# A nanobody against a basic helical face of coatomer subunit alpha

A lysine jutted from one of the target's helices, and the starting nanobody surrounded it with polar side chains. The target was coatomer subunit alpha from Trametes pubescens, possibly a single domain of it. Every structure here was predicted, and every binding outcome was inferred from those models rather than measured.

Target: MSREYLLGVTLEIERRRVAQEEPDNVRRSLELAAYFTSCRLQPAHLQIALRSAIGVFAKANNHATAAKFARRLLELNPDPKIVAQARQRIAAGDRNPRNAVEIDYDEFTEFEVCGASFTPIYKGSPAVRCPYTDAAYLPRYKGQLDPLTELTEIGASSAGLPAPRS

Starting nanobody: QVQLVESGGGLVQAGGSLRLSCVVSGSIPSGYTMGWYRQAPGKQRELVAAITNAGITSYVDSVKGRFTISKDNAKKTVYLQMNSLKPEDTADYFCNLDDFDNPYREVWGQGTQVTVSS

Predicted starting complex, target first:
Amino acid sequence: MSREYLLGVTLEIERRRVAQEEPDNVRRSLELAAYFTSCRLQPAHLQIALRSAIGVFAKANNHATAAKFARRLLELNPDPKIVAQARQRIAAGDRNPRNAVEIDYDEFTEFEVCGASFTPIYKGSPAVRCPYTDAAYLPRYKGQLDPLTELTEIGASSAGLPAPRS
Amino acid sequence: QVQLVESGGGLVQAGGSLRLSCVVSGSIPSGYTMGWYRQAPGKQRELVAAITNAGITSYVDSVKGRFTISKDNAKKTVYLQMNSLKPEDTADYFCNLDDFDNPYREVWGQGTQVTVSS
Repeated sequence: MSREYLLGVTLEIERRRVAQEEPDNVRRSLELAAYFTSCRLQPAHLQIALRSAIGVFAKANNHATAAKFARRLLELNPDPKIVAQARQRIAAGDRNPRNAVEIDYDEFTEFEVCGASFTPIYKGSPAVRCPYTDAAYLPRYKGQLDPLTELTEIGASSAGLPAPRS
Repeated sequence: QVQLVESGGGLVQAGGSLRLSCVVSGSIPSGYTMGWYRQAPGKQRELVAAITNAGITSYVDSVKGRFTISKDNAKKTVYLQMNSLKPEDTADYFCNLDDFDNPYREVWGQGTQVTVSS
């Protein structure tokens, strides 16, 4: 399994856990859904991530951002039945271009998702990496076991390892 | 959980009409698209018509003006009214429910055969 997909799957599992176990933590559910759309996914899986994000954002009355996800979805040339729903969500955002819930998601700044906290590490902020997965982590996780592999140490030297992939 | 049961297929002469019904059992998601697909022997399955929870419809060009998709929310039923039927419309017709907000939850019916004789 690709290491990019390990992060994406883990994010989606955590989002479902939060929705079930922390139902009043709407902000966190929105953040996890948005971060899933930022993973390096194949187009078919990116459509899944975008549809999930549109759903949770619309339910939270974050219609402006839901519409932006719907526009990204249309750019992937989805099945015609998906186009109809995406256009409906864009129209909803045009009628009410507001976001009711404030979240930590700056779509204009490049970021990677911390593999342990599932929070954004924006470009220019300090990060450490797992040498095997090339996953990014906040510096406070240096020395801990990489939760994606459960075998490797975050921030360990990569000397003598194969070249990492992004 | 969600099940779809189609009915209304059969044999009809060219120029005739049929009405397909798709009854939904179980919990209907709030952000759905339901549709009718068809598949002739040796052909790929194709979308015929779709309707969203908000009533927005779409049709493939070959059926525009002849087919109408509609829904009855109280009966949890989606209909395909097929008029001016042609032998080219002969196929198995399948009802589909796509939960837009939960893309892992797509549901298909078993299908109903439509045969249009010349």

Numbering runs sequentially along each chain, not by an antibody scheme, and edits always refer to the binder. The lysine was target K81, met by binder Y37, N96, D98 and E106. Around it lay the target's arginines R51, R87 and R89 and glutamines Q85 and Q88.

## The loops around target K81 and R51

Round 1, Y32F+N53L+D98E+D99G, was predicted to be severely damaging. The variant had no reliable docked position, so its contacts could not be read. N53L removed an amide that had hydrogen-bonded to target Q85, and glycine may have loosened CDR3 where the backbone of D99 had held target R51.

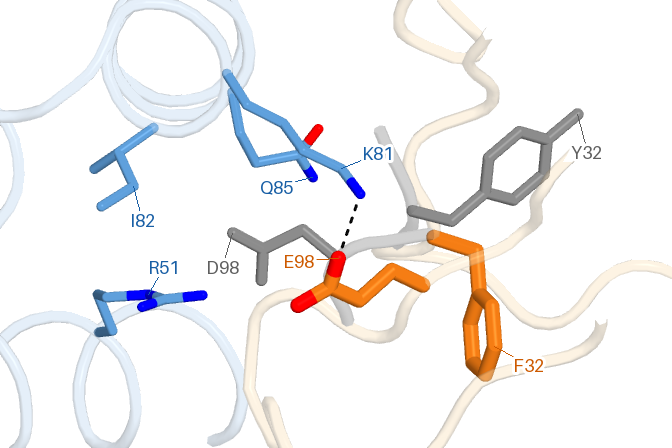
D98E and Y32F near target R51, K81 and Q85, with old side chains gray, new ones orange and target residues blue. Each close-up shows one of several predicted models, with close polar atoms joined by dashes; some don't hold up in repeat predictions, and the text doesn't count them.

In round 2, T52H+D98F+F100N+Y104D was expected to hurt badly, and no convincing complex formed. The binder gave up D98's salt bridges to target R51 and K81, along with the F100 ring that had nestled among target I54, L73 and I82. Either loss could have mattered.

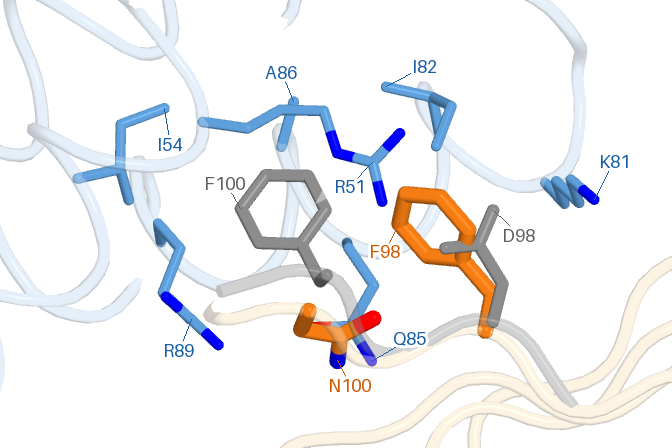
F100N and D98F, laid onto the earlier pose, near target R51, I54, K81 and I82.

With Y32F+T33W+T52I+D98N in round 3, the modelled interface deteriorated sharply, and placement was again uncertain. Binder T33 and T52 had hydrogen-bonded to target Q85 and Q88, respectively. Their replacements were bulkier and lacked hydroxyls, while D98N removed a charge beside target K81.

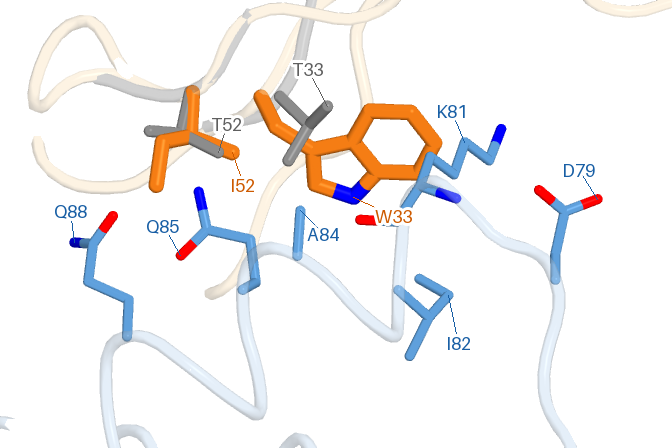
T52I and T33W, laid onto the earlier pose, near target K81, A84, Q85 and Q88.

Round 4 tested D98E alone, which was predicted to be tolerated, with no real gain. The longer acid kept the salt bridges to target R51 and K81, suggesting that this edit did not by itself explain round 1. The starting sequence remained the working design.

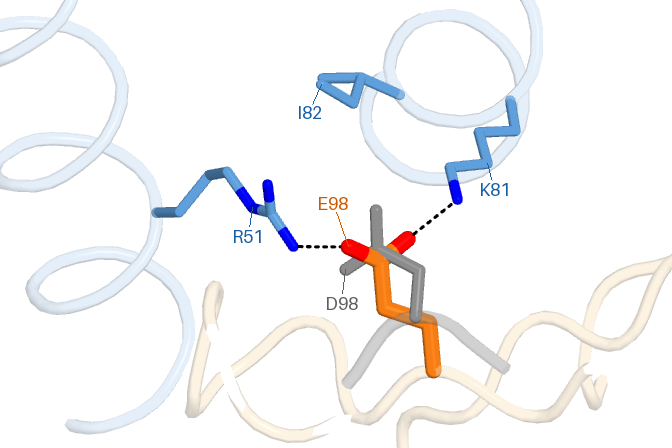
D98E beside target R51, K81 and I82.

N53R+A54V+D98S+P103S, in round 5, was predicted to weaken binding greatly. The model could not settle the binder on the target. The edits removed a CDR3 acid and added an arginine against an already basic face, and also replaced a proline that had rested on target I48 and R51.

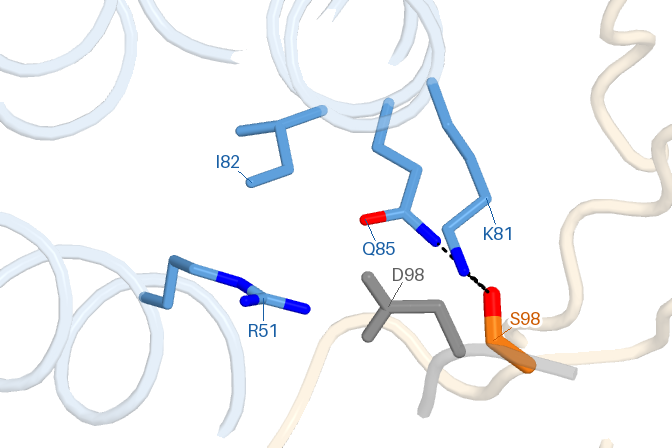
D98S beside target R51, K81 and Q85.

Round 6, A54H+N96Y, was expected to hurt and gave no dependable complex. Binder A54 had only grazed target Q88, whereas N96 had hydrogen-bonded to target K81. A tyrosine may have crowded the lysine, though neither edit was tested separately.

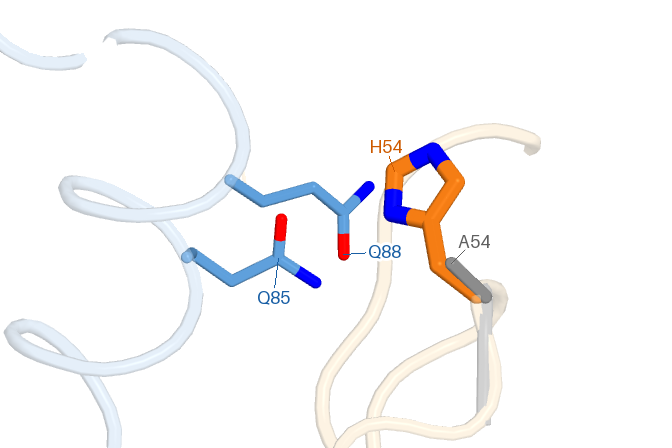
A54H, laid onto the earlier pose, near target Q85 and Q88.

For round 7, A54T+N96Q+D98Q+D101Y was predicted to be heavily damaging, leaving the docking unresolved. Both CDR3 acids that it replaced had formed salt bridges, D98 with target R51 and K81, and D101 with target R89. Neutral side chains plausibly suited those partners less well.

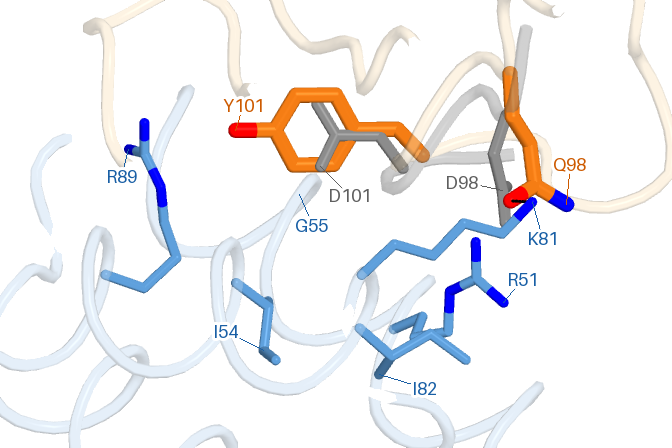
D101Y and D98Q near target R51, K81 and R89.

The single edit D99Y in round 8 was predicted to weaken binding, and no trustworthy complex emerged. Binder D99 had contacted target R51 only through its backbone, so the contacts did not explain the result. The aspartate may have supported the loop's shape or contributed useful negative charge.

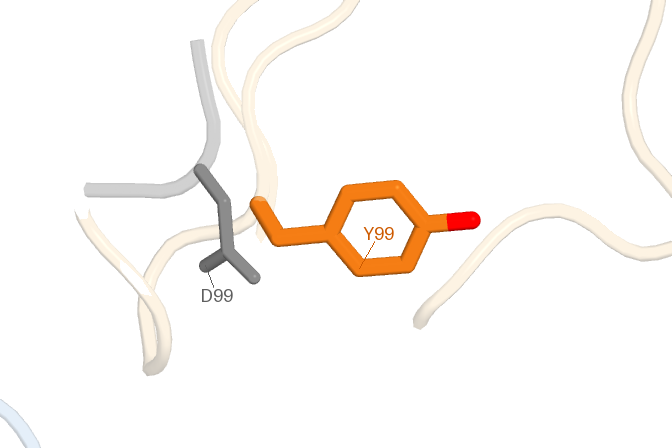
D99Y, with no target residue close enough to be drawn.

## CDR2 and CDR3 along the helix from P80 to R89

Round 9 introduced S58E, and the modelled interface improved. The CDR2 serine had made no lasting contact, but glutamate lay against target A84 and formed a salt bridge with target R87. Binder N53 and A54 also engaged target Q88, although they had done so in round 4 without benefit, making the new charge pair the likelier cause. S58E joined the working design.

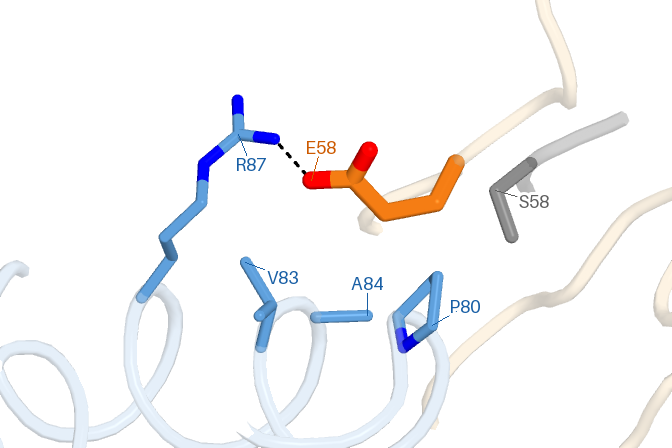
S58E near target P80, V83, A84 and R87.

In round 10, A54L+E58S+D98E+Y104G was expected to hurt considerably. The restored serine touched target P80 and V83 but gave up the salt bridge to target R87. Binder L54 lost the backbone hydrogen bond to target Q88, E98 paired with target K81 but not R51, and G104 left target I48 uncovered. Undoing round 9 probably accounted for part of the drop.

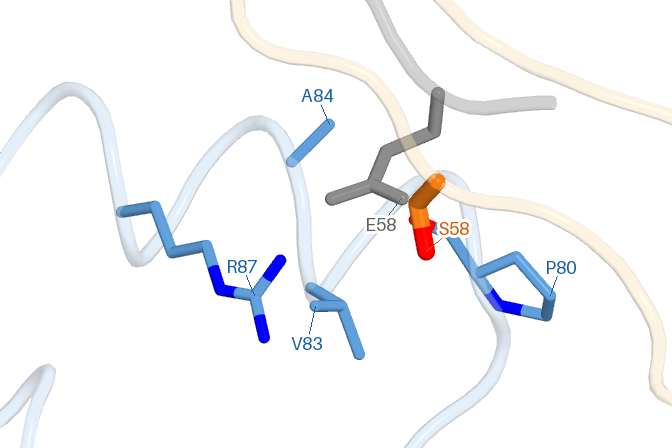
E58S near target P80, V83, A84 and R87.

A54R+F100M, in round 11, was predicted to strengthen binding. Binder M100 left the phenylalanine's contacts with target R51, I54, L73 and I82, lying instead along target Q85, Q88 and R89, with a backbone hydrogen bond to R89. Binder R54 kept alanine's contacts with target Q88, despite approaching the like-charged target R95. A flexible methionine may have let CDR3 settle along the helix, but the credit could not be divided. Both edits entered the working design.

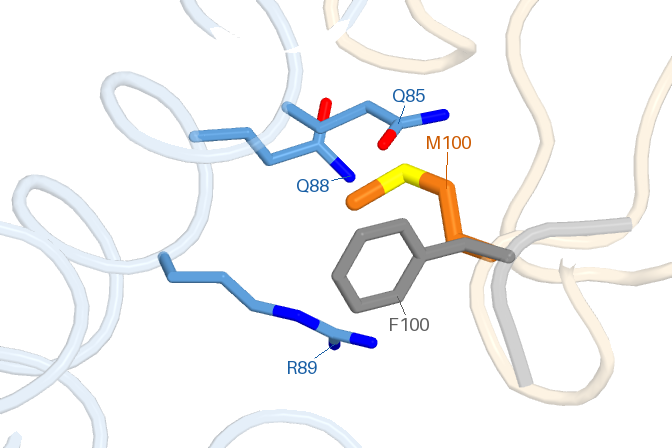
F100M near target Q85, Q88 and R89, with the old binder laid onto the new pose.

Round 12 made the conservative edit I56L, which was predicted to be damaging. In CDR2, isoleucine had covered target A84, R87 and Q88, and leucine no longer reached A84. Its different branching probably fitted the helix less closely. Binder D101 also lost a backbone hydrogen bond to target K59.

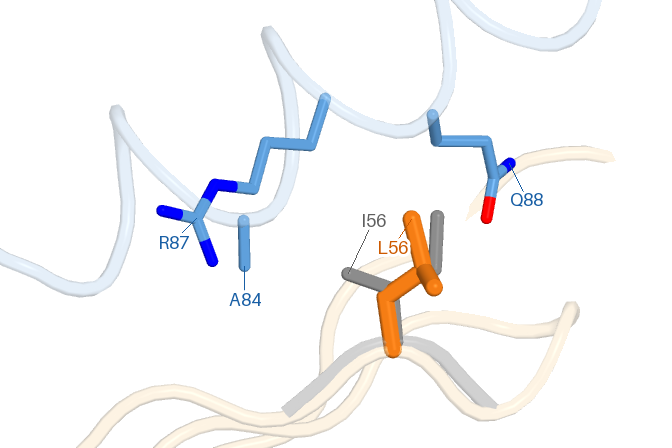
I56L against target A84, R87 and Q88.

The modelled interface deteriorated greatly with A50Y+N53Q in round 13, which had no credible docked arrangement. Binder A50 had sat directly against target K81, where a tyrosine probably lacked room. Lengthening N53 may also have disturbed its hydrogen bond to target Q88.

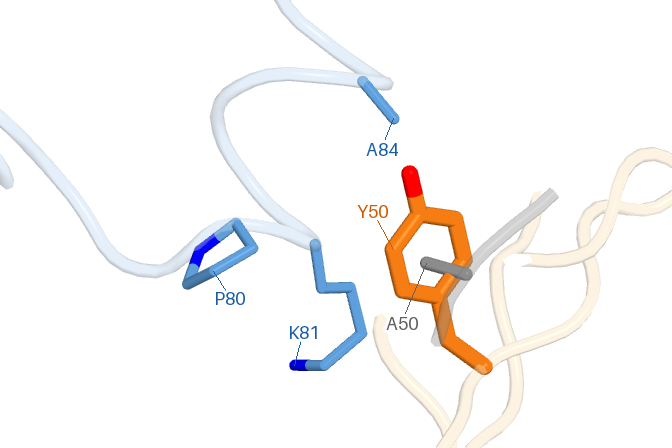
A50Y near target P80, K81 and A84.

Round 14, E58D+D98N, was predicted to weaken binding substantially, and the binder shifted. The shorter D58 still paired with target R87 but lost touch with target V83 and A84. N98 kept a hydrogen bond to target Q85 but could not form a salt bridge with target K81, and binder Y37 let go of that lysine too. Lost reach, lost charge or both could have been responsible.

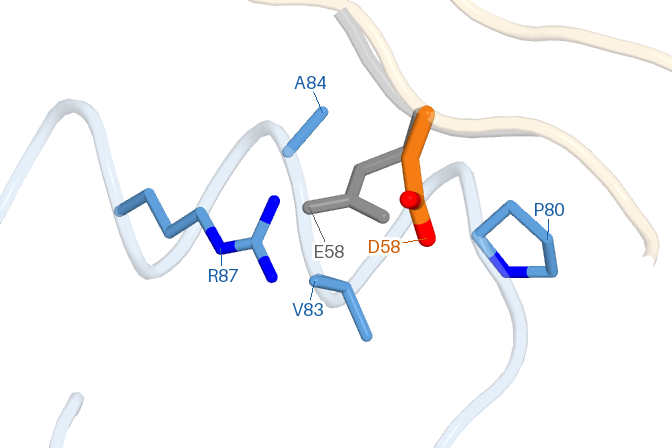
E58D near target P80, V83, A84 and R87.

## The rim toward target A91 and R95, and the CDR3 acids

I56W, in round 15, was predicted to be tolerated, changing little overall. The broad indole stayed on target R87 and Q88 and traded target A84 for A91. That added reach may have offset the A84 loss, which leucine had not done. The working design kept isoleucine.

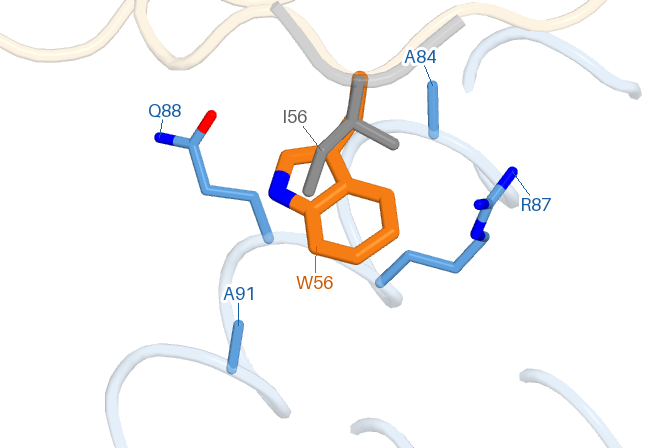
I56W against target A84, R87, Q88 and A91.

Round 16 revisited D98E, and the modelled interface was essentially unchanged. Glutamate retained aspartate's bonds to target K81 and Q85 and added a salt bridge to target R51, while binder D101 lost its backbone bond to target K59. Either acid appeared to serve, and the edit was not kept.

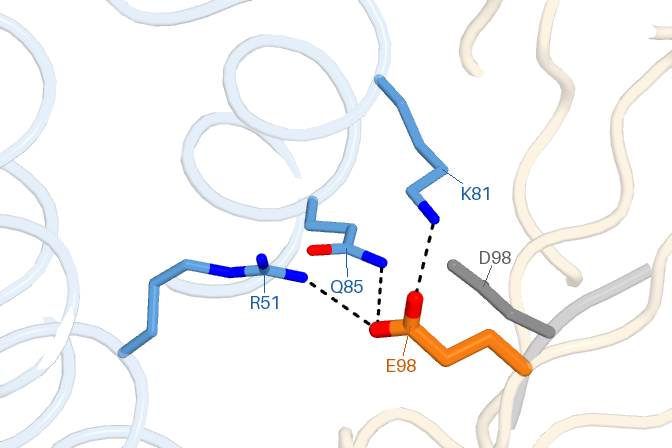
D98E beside target R51, K81 and Q85.

In round 17, T33L+R54D was expected to hurt. Binder D54 turned the like-charge approach to target R95 into a salt bridge, but L33 lost threonine's packing and hydrogen bond with target Q85. Hydrogen bonds from binder D98, M100 and D101 also disappeared. The threonine hydroxyl may have mattered more than a charge pair at the rim, though the edits were not separated.

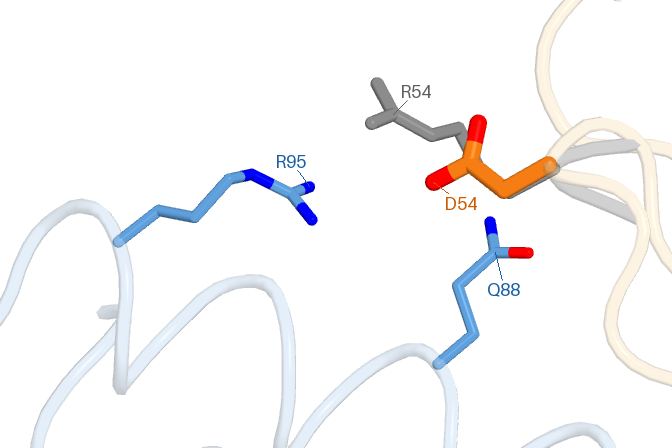
R54D near target Q88 and R95.

Round 18, G31I+I56W+D98E+Y104E, was predicted to be advantageous and became the working design. Binder W56 now covered target A84 as well as R87, Q88 and A91, and E98 maintained the bonds to target K81 and Q85. In CDR1, I31 only brushed target Q88 and R89, while position 104 made no lasting contact before or after. Since I56W and D98E had each been neutral alone, the gain presumably came from the other edits or the combination, perhaps through a firmer CDR1 or added negative charge.

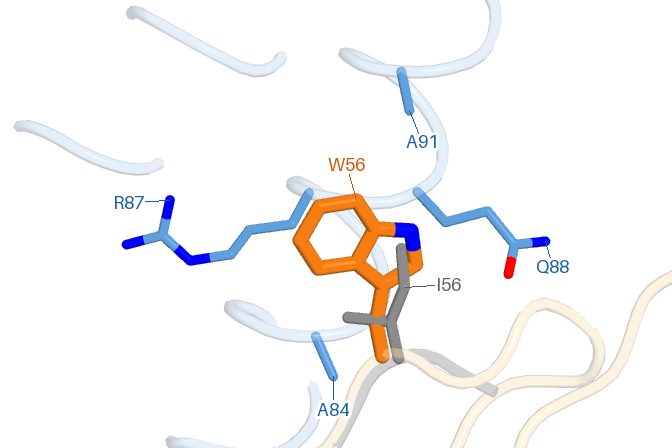
I56W against target A84, R87, Q88 and A91.

## What this target wants from a binder

The best design carried G31I+A54R+I56W+S58E+D98E+F100M+Y104E. Its interface was modelled with confidence, and it was predicted to bind far better than the start.

Final nanobody: QVQLVESGGGLVQAGGSLRLSCVVSGSIPSIYTMGWYRQAPGKQRELVAAITNRGWTEYVDSVKGRFTISKDNAKKTVYLQMNSLKPEDTADYFCNLEDMDNPEREVWGQGTQVTVSS

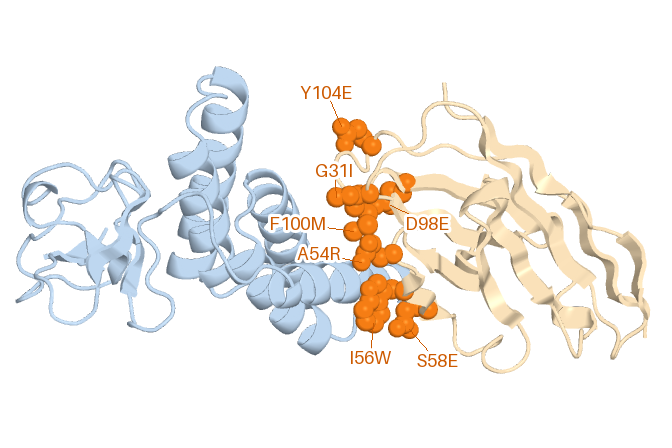
The whole final complex, with the target pale blue, the binder pale orange and side chains that differ from the start as orange spheres.

The predictions favored acids placed to meet the target's basic side chains: glutamate at binder 58 for R87, either acid at 98 for K81, and aspartate retained at 101 for R89. Only the benefit of E58 was isolated, but every variant lacking an acid at 98 fared much worse.

The favored designs also kept binder Y37 and a small A50 against target K81, with polar T33, T52 and N53 hydrogen-bonding to target Q85 and Q88. Isoleucine or tryptophan at binder 56 covered the helix around target A84 and R87, and methionine at 100, introduced alongside R54, lay along target Q85 and R89.

The models argued against leucine at binder 56 and tyrosine at 99. With less certainty, because the edits came in groups, they also disfavored shortening E58, neutralizing the CDR3 acids, and crowding target K81 with aromatic rings at binder 33, 50 or 96.